The target is 60S ribosomal protein L23a from Boreoeutheria.

Target sequence: MKKKEDNNTLVFIVDVKANKHQIKQAVKKLYDIDVAKVNTLIRPDGEKKAYVRLAPDYDALDVANKIGII

Starting nanobody binder, numbered sequentially along the chain: QVQLVESGGGLVQAGGSLRLSCAASGRTSSIEAIGWFRQAPGKEREIVGAIHWDVSITYYADSVRGRVTISRDYAQNTVYLQMNSLKPEDTAVYYCAAASPGGGGRGTDISGYDYWGQGTQVTVSS

Structure prediction before any mutation:
Amino acid sequence: MKKKEDNNTLVFIVDVKANKHQIKQAVKKLYDIDVAKVNTLIRPDGEKKAYVRLAPDYDALDVANKIGII
Amino acid sequence: QVQLVESGGGLVQAGGSLRLSCAASGRTSSIEAIGWFRQAPGKEREIVGAIHWDVSITYYADSVRGRVTISRDYAQNTVYLQMNSLKPEDTAVYYCAAASPGGGGRGTDISGYDYWGQGTQVTVSS
């Protein structure tokens, strides 16, 4: 799993059928963090990536370290 | 009601690999997340990792980071815990557990899990 921190954003590989609302709720449930915005794209190989921007009171690097995606 | 059955435990040499399975049955629509936990003798039960049922995002505890992978087989309602580079410290009973929608707990916290399997023993010899 790759993270991107230049705009407080984490990157996840998600199920292709997952929509932005489901992704937002899943991140809240699994990691107990607030999400500001979710953007998604589907790679040519069929995998879906989710770009999850965290709320300002969360730091993407700290969260990534706590949840084991560094 | 959800039933969970772990399998795949056993004796393995240090440095080896083992894949555990968690087969879910019953009201699998009531599953929000599946967590893997373990309990070594004399220790508290601790999270190993978790996967969100529908979205498939994962969490891994620091003690196993880089050595385990959790995945789901949608066709068989089964979640796998692939463990590599096993150490004697990984010796424990491993449990899978399910969190329900509307439950109050976090997916990284034992209190967030409502349904539990009976466990499978993993023993890592040096």

All structures and effects described here come from a predictive model, and real binding may differ.

## Step 1: I57→M, T58→L, A99→W

In the binder's CDR2, I57 rests against target F12, A26, V27, L30 and Y31, while the backbone of T58 hydrogen-bonds to target Y31. A99, in CDR3, grazes target K29.

Predicted binding by this variant falls far behind that of the starting sequence, which remains the working design. The model cannot place the variant reliably. Methionine may fit the hydrophobic patch poorly, or tryptophan may be too bulky, but the effects cannot be separated.

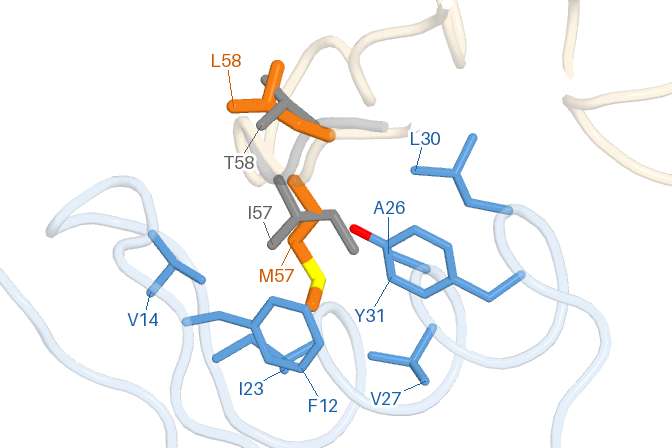
I57→M and T58→L near target F12, A26, V27, L30 and Y31, with old side chains gray, new ones orange and target residues blue. Only one of the repeated predictions is pictured each time, with dashes for its possible hydrogen bonds; the text counts only contacts that most of the models share.

## Step 2: D54→V, G107→L

Binder D54, in CDR2, lightly touches target D15. G107, in CDR3, shares a backbone hydrogen bond with target K29.

Together, the changes increase predicted affinity, and both enter the working design. L107 keeps the bond and adds packing against target K29 and L30, while V54 brushes target D15, A18 and Q22. Binder Y59 shifts from target I67 to Y31, and binder G105 loses its bond to target K29. The gain could come from leucine covering nonpolar surface, from removing an acid beside an acid, or from both.

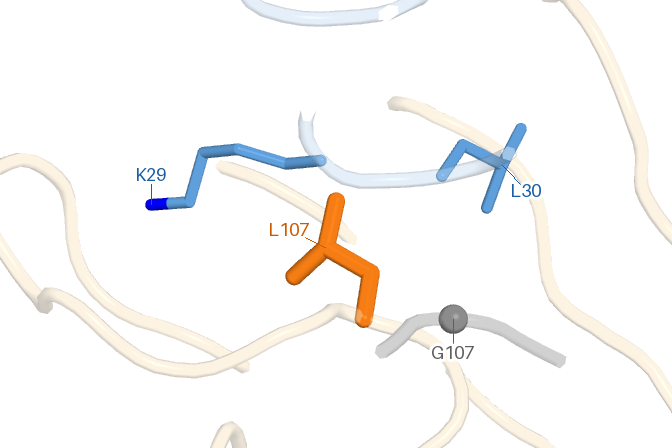
G107→L beside target K29 and L30.

## Step 3: A50→Y, V54→T

Binder A50, in CDR2, just reaches target L30, and V54 skims target D15, A18 and Q22.

The predicted result is much worse, and the pair is dropped. No dependable complex emerges. Since threonine resembles valine in size, crowding by the large tyrosine is the likelier explanation.

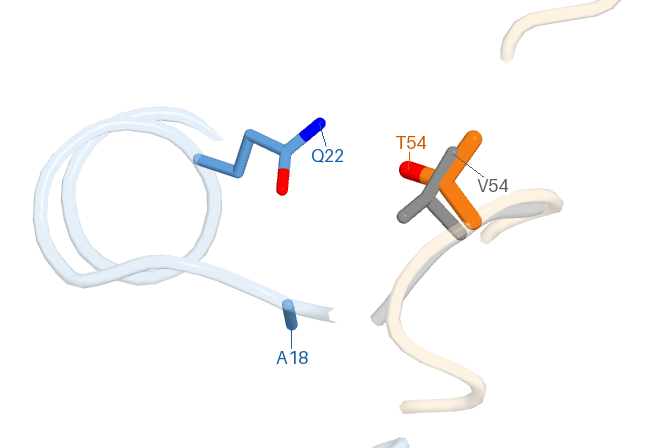
V54→T near target A18 and Q22.

## Step 4: I57→D, L107→N

Binder I57 occupies the hydrophobic patch around target F12 and L30, and L107 lies against target K29 and L30.

The model judges this variant strongly detrimental, so neither substitution stays. Its position on the target becomes uncertain. Both replacements are polar, and burying aspartate's charge among nonpolar groups would probably be especially costly.

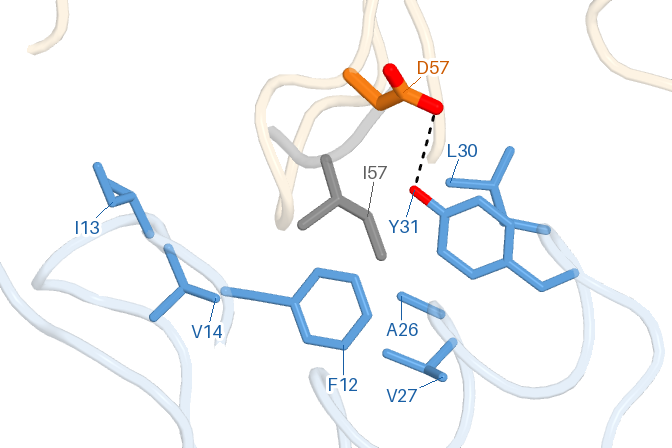
I57→D among target F12, A26, V27, L30 and Y31.

## Step 5: V54→A, L107→E

Binder V54 sits loosely by target D15, A18 and Q22. L107 both packs against target K29 and bonds to its backbone.

Predicted binding trails that of the working design, which stands. A54 keeps the light contacts. E107 still meets target K29 and L30, but loses the backbone bond and forms no salt bridge. At target D15, a salt bridge from binder R72 replaces a hydrogen bond from binder Y74. An opposite charge near the lysine apparently cannot offset the losses.

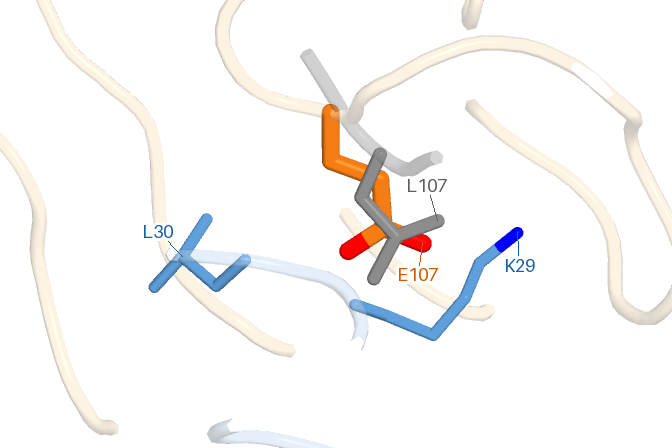
L107→E beside target K29 and L30.

## Step 6: I57→D, L107→V

Binder I57 contacts target F12, A26, V27, L30 and Y31, and L107 covers target K29 and L30.

The changes sharply decrease predicted affinity and are discarded. Again, the model finds no convincing arrangement. Position 107 stays hydrophobic this time, which points toward the aspartate shared with step 4, although valine may contribute.

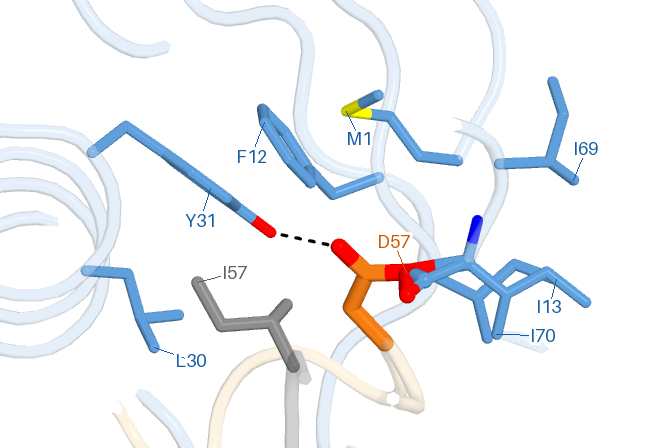
I57→D with target residues including F12, L30 and Y31.

## Step 7: G103→S

The backbone of binder G103, in CDR3, hydrogen-bonds to target K29.

The prediction shows essentially no difference, and glycine stays. S103 loses the bond and only grazes the lysine, suggesting that this bond contributes little.

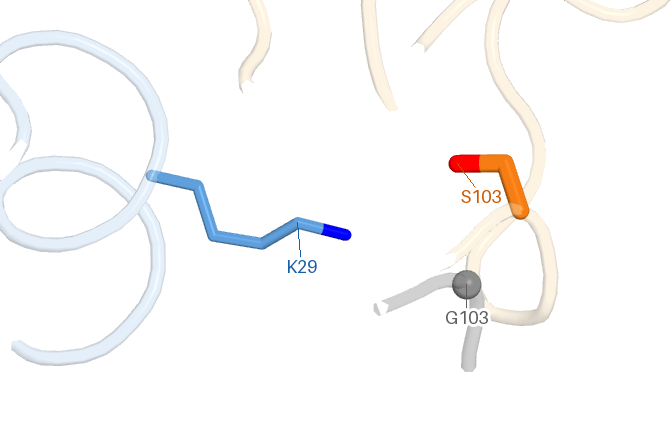
G103→S near target K29.

## Step 8: A50→P, V55→Y, R106→K

Binder A50 lies just by target L30. V55, in CDR2, nestles among target V14, A18, Q22, I23 and A26 and bonds to the backbone of target D15. R106, in CDR3, forms a salt bridge with target D32.

The predicted verdict is severely unfavorable, and all are rejected. No reliable binding geometry remains. Lysine preserves the charge, so suspicion falls more on proline distorting the backbone or tyrosine overfilling valine's niche.

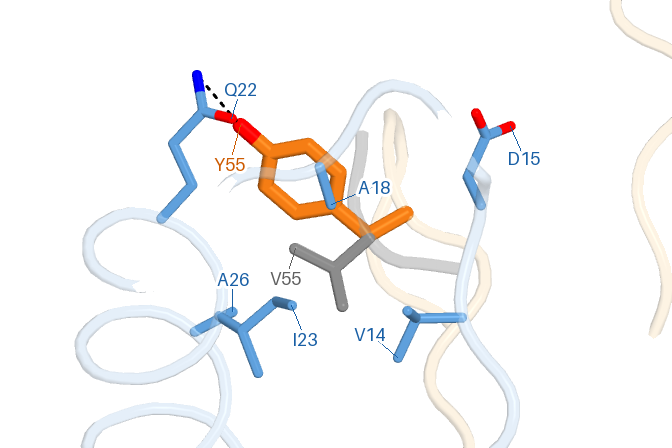
V55→Y among target V14, D15, A18, Q22, I23 and A26.

## Step 9: A50→L, I57→F

Binder A50 and I57 both approach target L30, the first marginally and the second as part of a broad hydrophobic contact.

Modelled binding falls far below that of the working design, which is retained. The variant has no well-defined placement. Both replacements are nonpolar, so size or shape is the probable obstacle.

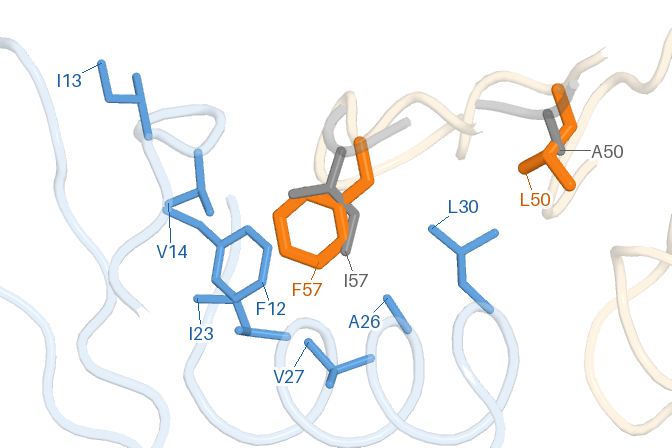
I57→F and A50→L near target F12, A26, V27 and L30.

## Step 10: G112→T

Binder G112, in CDR3, has no lasting contact with the target.

This change raises predicted affinity and joins the working design. T112 makes no lasting contact either, so the contacts do not explain the gain. Replacing a flexible glycine might steady the loop.

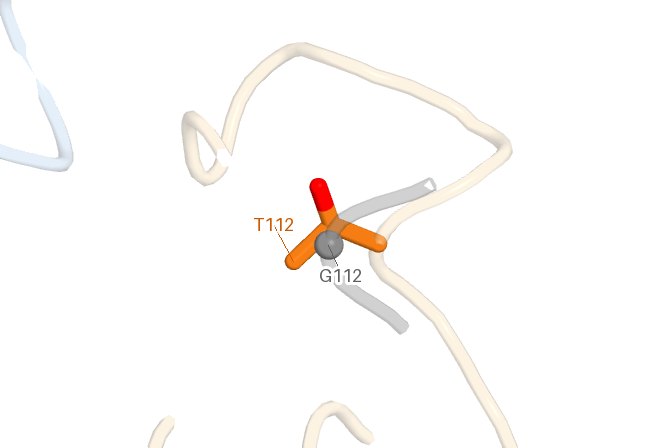
G112→T, with no target residue close enough to be drawn.

## Step 11: E32→Y, L107→Q

Binder E32, in CDR1, forms a salt bridge with target K29. L107 packs against that lysine and target L30.

The computed outcome is much worse, and the pair is set aside. Y32 still touches the lysine but cannot pair with its charge, while Q107 retains leucine's contacts and backbone bond. The missing salt bridge is a plausible cause, possibly compounded by a polar amide beside target L30.

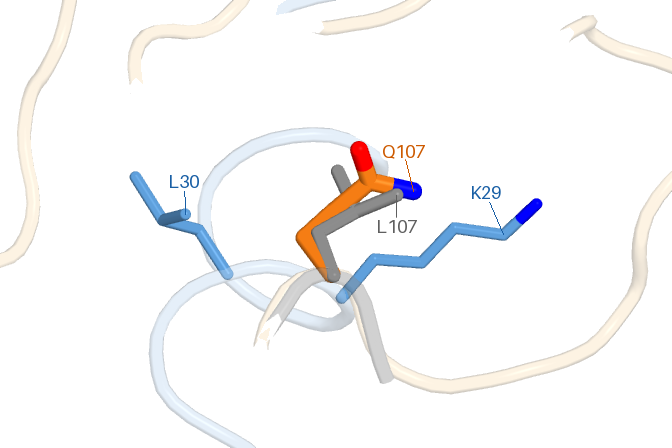
L107→Q beside target K29 and L30.

## Step 12: S29→F, V55→T

Binder S29, in CDR1, makes no persistent target contact. V55 sits among target V14, A18, Q22, I23 and A26, bonded to the backbone of target D15.

The model finds the pair inconsequential, and the working design is unchanged. F29 stays clear of the target. T55 keeps the bond and most of the packing, while binder I57 takes over target V14 and releases V27 and Y31. Threonine's valine-like shape probably explains the tolerance.

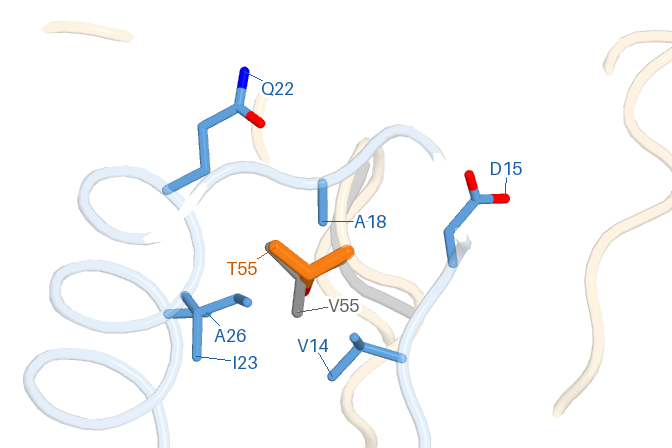
V55→T among target V14, D15, A18, Q22, I23 and A26.

## Step 13: V55→A, Y59→N, L107→R

Binder V55 fills the niche by target A18 and I23. Y59, in CDR2, leans on target L30 and Y31, and L107 on target K29 and L30.

Predicted binding is weaker than that of the working design, so none is kept. A55 retains its backbone bond but loses its packing. N59 keeps its contacts and adds a hydrogen bond to the backbone of target L30. R107 leaves that leucine and brings positive charge close to target K29. Lost packing and repulsion likely outweigh the new bond.

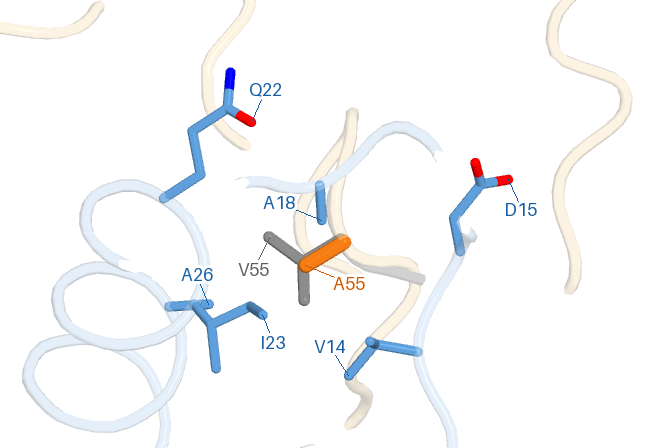
V55→A near target V14, D15, A18, Q22, I23 and A26.

## Step 14: V54→L, L107→I

Binder V54 brushes target D15 and Q22, while L107 rests on target K29 and L30.

The changes lower predicted affinity and are not adopted. L54 now packs against target Q22, and I107 preserves leucine's contacts. However, binder Y59 loses target Y31 and binder R65 loses target I67, suggesting that modest changes in shape can shift the wider fit.

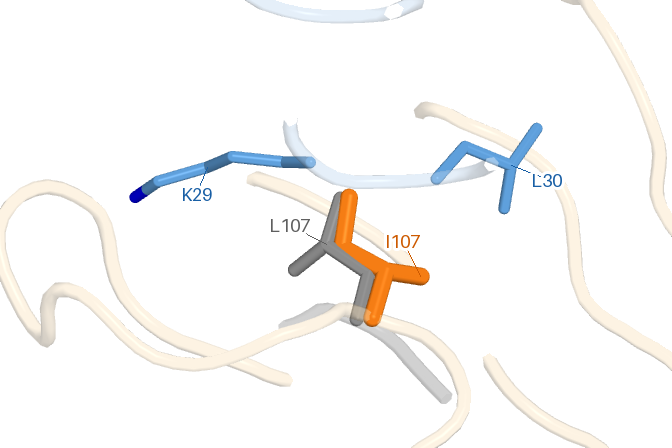
L107→I beside target K29 and L30.

## Step 15: S56→K, L107→W

Binder S56, in CDR2, makes only glancing contact with target D15. L107 lies over target K29 and L30.

The prediction is far worse, and both are discarded. K56 gains a salt bridge to target D15, and W107 extends its packing to target A26, but binder E32 stops packing against target K29. The bulky ring may disturb the lysine's surroundings, though the contacts do not readily explain so large a drop.

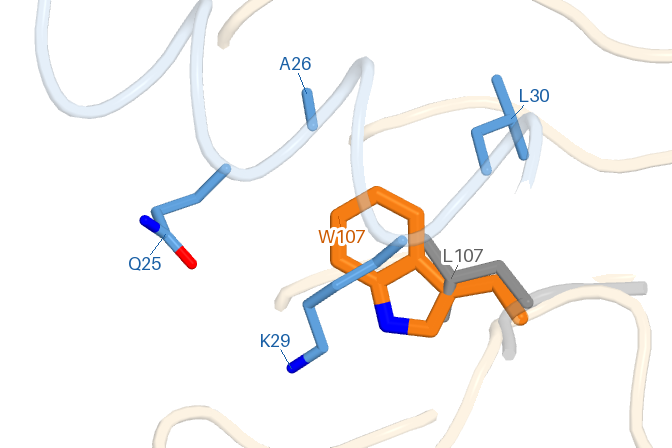
L107→W near target Q25, A26, K29 and L30.

## Step 16: V55→T, S56→L, P101→L

Binder V55 packs around target A18 and I23 and bonds to the backbone of target D15, which S56 grazes. P101, in CDR3, has no sustained target contact.

The predicted verdict is beneficial, and all three enter the working design. T55 keeps the backbone bond, L56 and binder Y74 pack against target D15, and binder V54 settles against target Q22. Binder I57 trades target V27 for V14, while L101 remains out of contact. Because V55→T appeared in the neutral step 12, the gain may owe more to L56's packing or an indirect effect of L101.

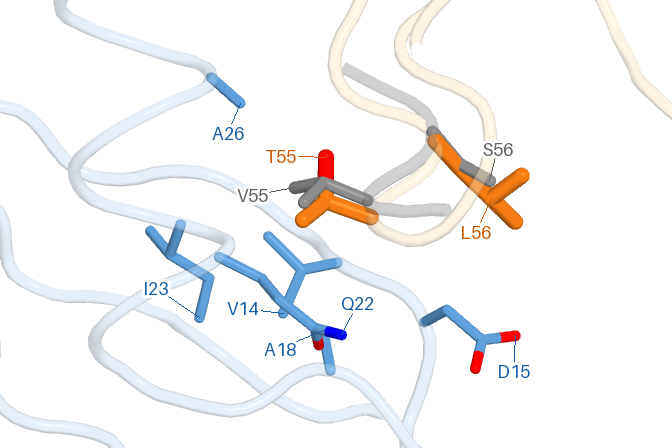
V55→T and S56→L near target V14, D15, A18, Q22, I23 and A26.

## Step 17: G104→S

Binder G104, in CDR3, lightly touches target K29.

Predicted binding resembles that of the working design, which keeps its glycine. S104 makes the same faint contact, apparently adding nothing useful.

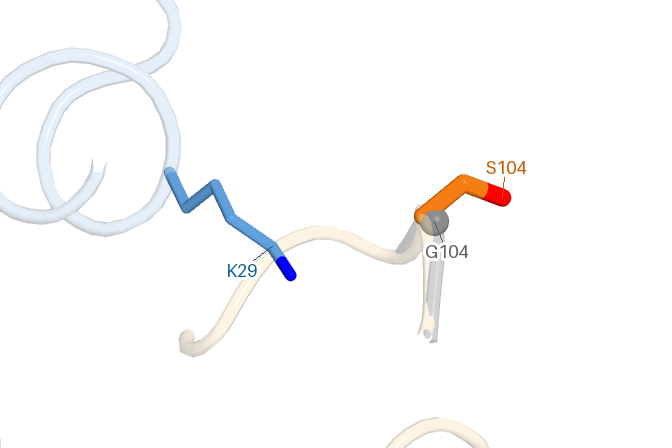
G104→S near target K29.

## Step 18: H52→I, Y59→L

In the binder's CDR2, H52 rests on target A26, and Y59 on target L30 and Y31.

The changes greatly reduce predicted affinity and are rejected. L59 keeps tyrosine's partners, and I52 touches both target A26 and L30, but binder I57 loses those same residues. The new side chains may displace it from its hydrophobic seat.

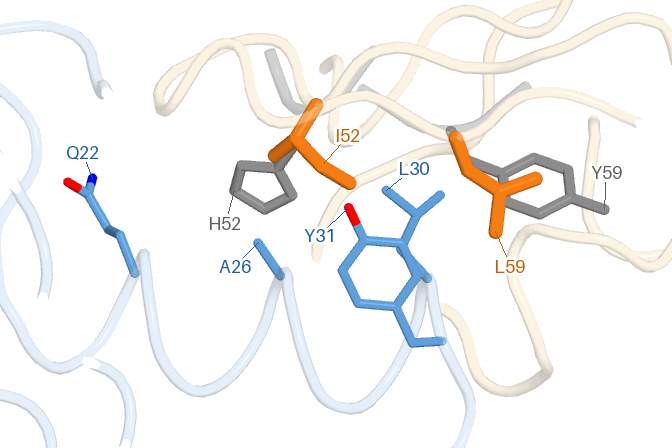
Y59→L and H52→I near target Q22, A26, L30 and Y31.

## What the predictions favor

The best design is that of step 16, carrying D54→V, V55→T, S56→L, P101→L, G107→L and G112→T. Its interface is modelled with confidence, and its predicted binding is far better than at the start.

Final sequence: QVQLVESGGGLVQAGGSLRLSCAASGRTSSIEAIGWFRQAPGKEREIVGAIHWVTLITYYADSVRGRVTISRDYAQNTVYLQMNSLKPEDTAVYYCAAASLGGGGRLTDISTYDYWGQGTQVTVSS

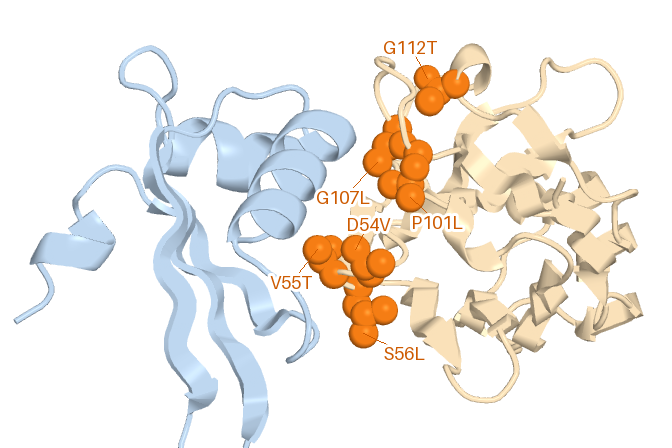
The whole final complex, with the target pale blue, the binder pale orange and side chains that differ from the start as orange spheres.

The predictions favor a closely fitted CDR2. Binder I57 covers the hydrophobic patch of target F12, V14, A26, L30 and Y31, flanked by binder H52 and Y59. Position 55 suits a small branched side chain, valine or threonine, with its backbone bonded to target D15. Valine at 54 and leucine at 56 add peripheral packing.

Around target K29, the favored binder residues are E32 for a salt bridge and L107 for packing and a backbone bond, while binder R106 pairs with target D32. Away from the interface, threonine is preferred to glycine at binder position 112.

The changes to avoid are replacing binder A50 or I57, putting a much larger or smaller residue at 55, removing the charge at 32, and making 107 polar, charged or bulky; even isoleucine there appears in a poorer variant. These cautions all come from combined substitutions, so the cost of each alone remains uncertain.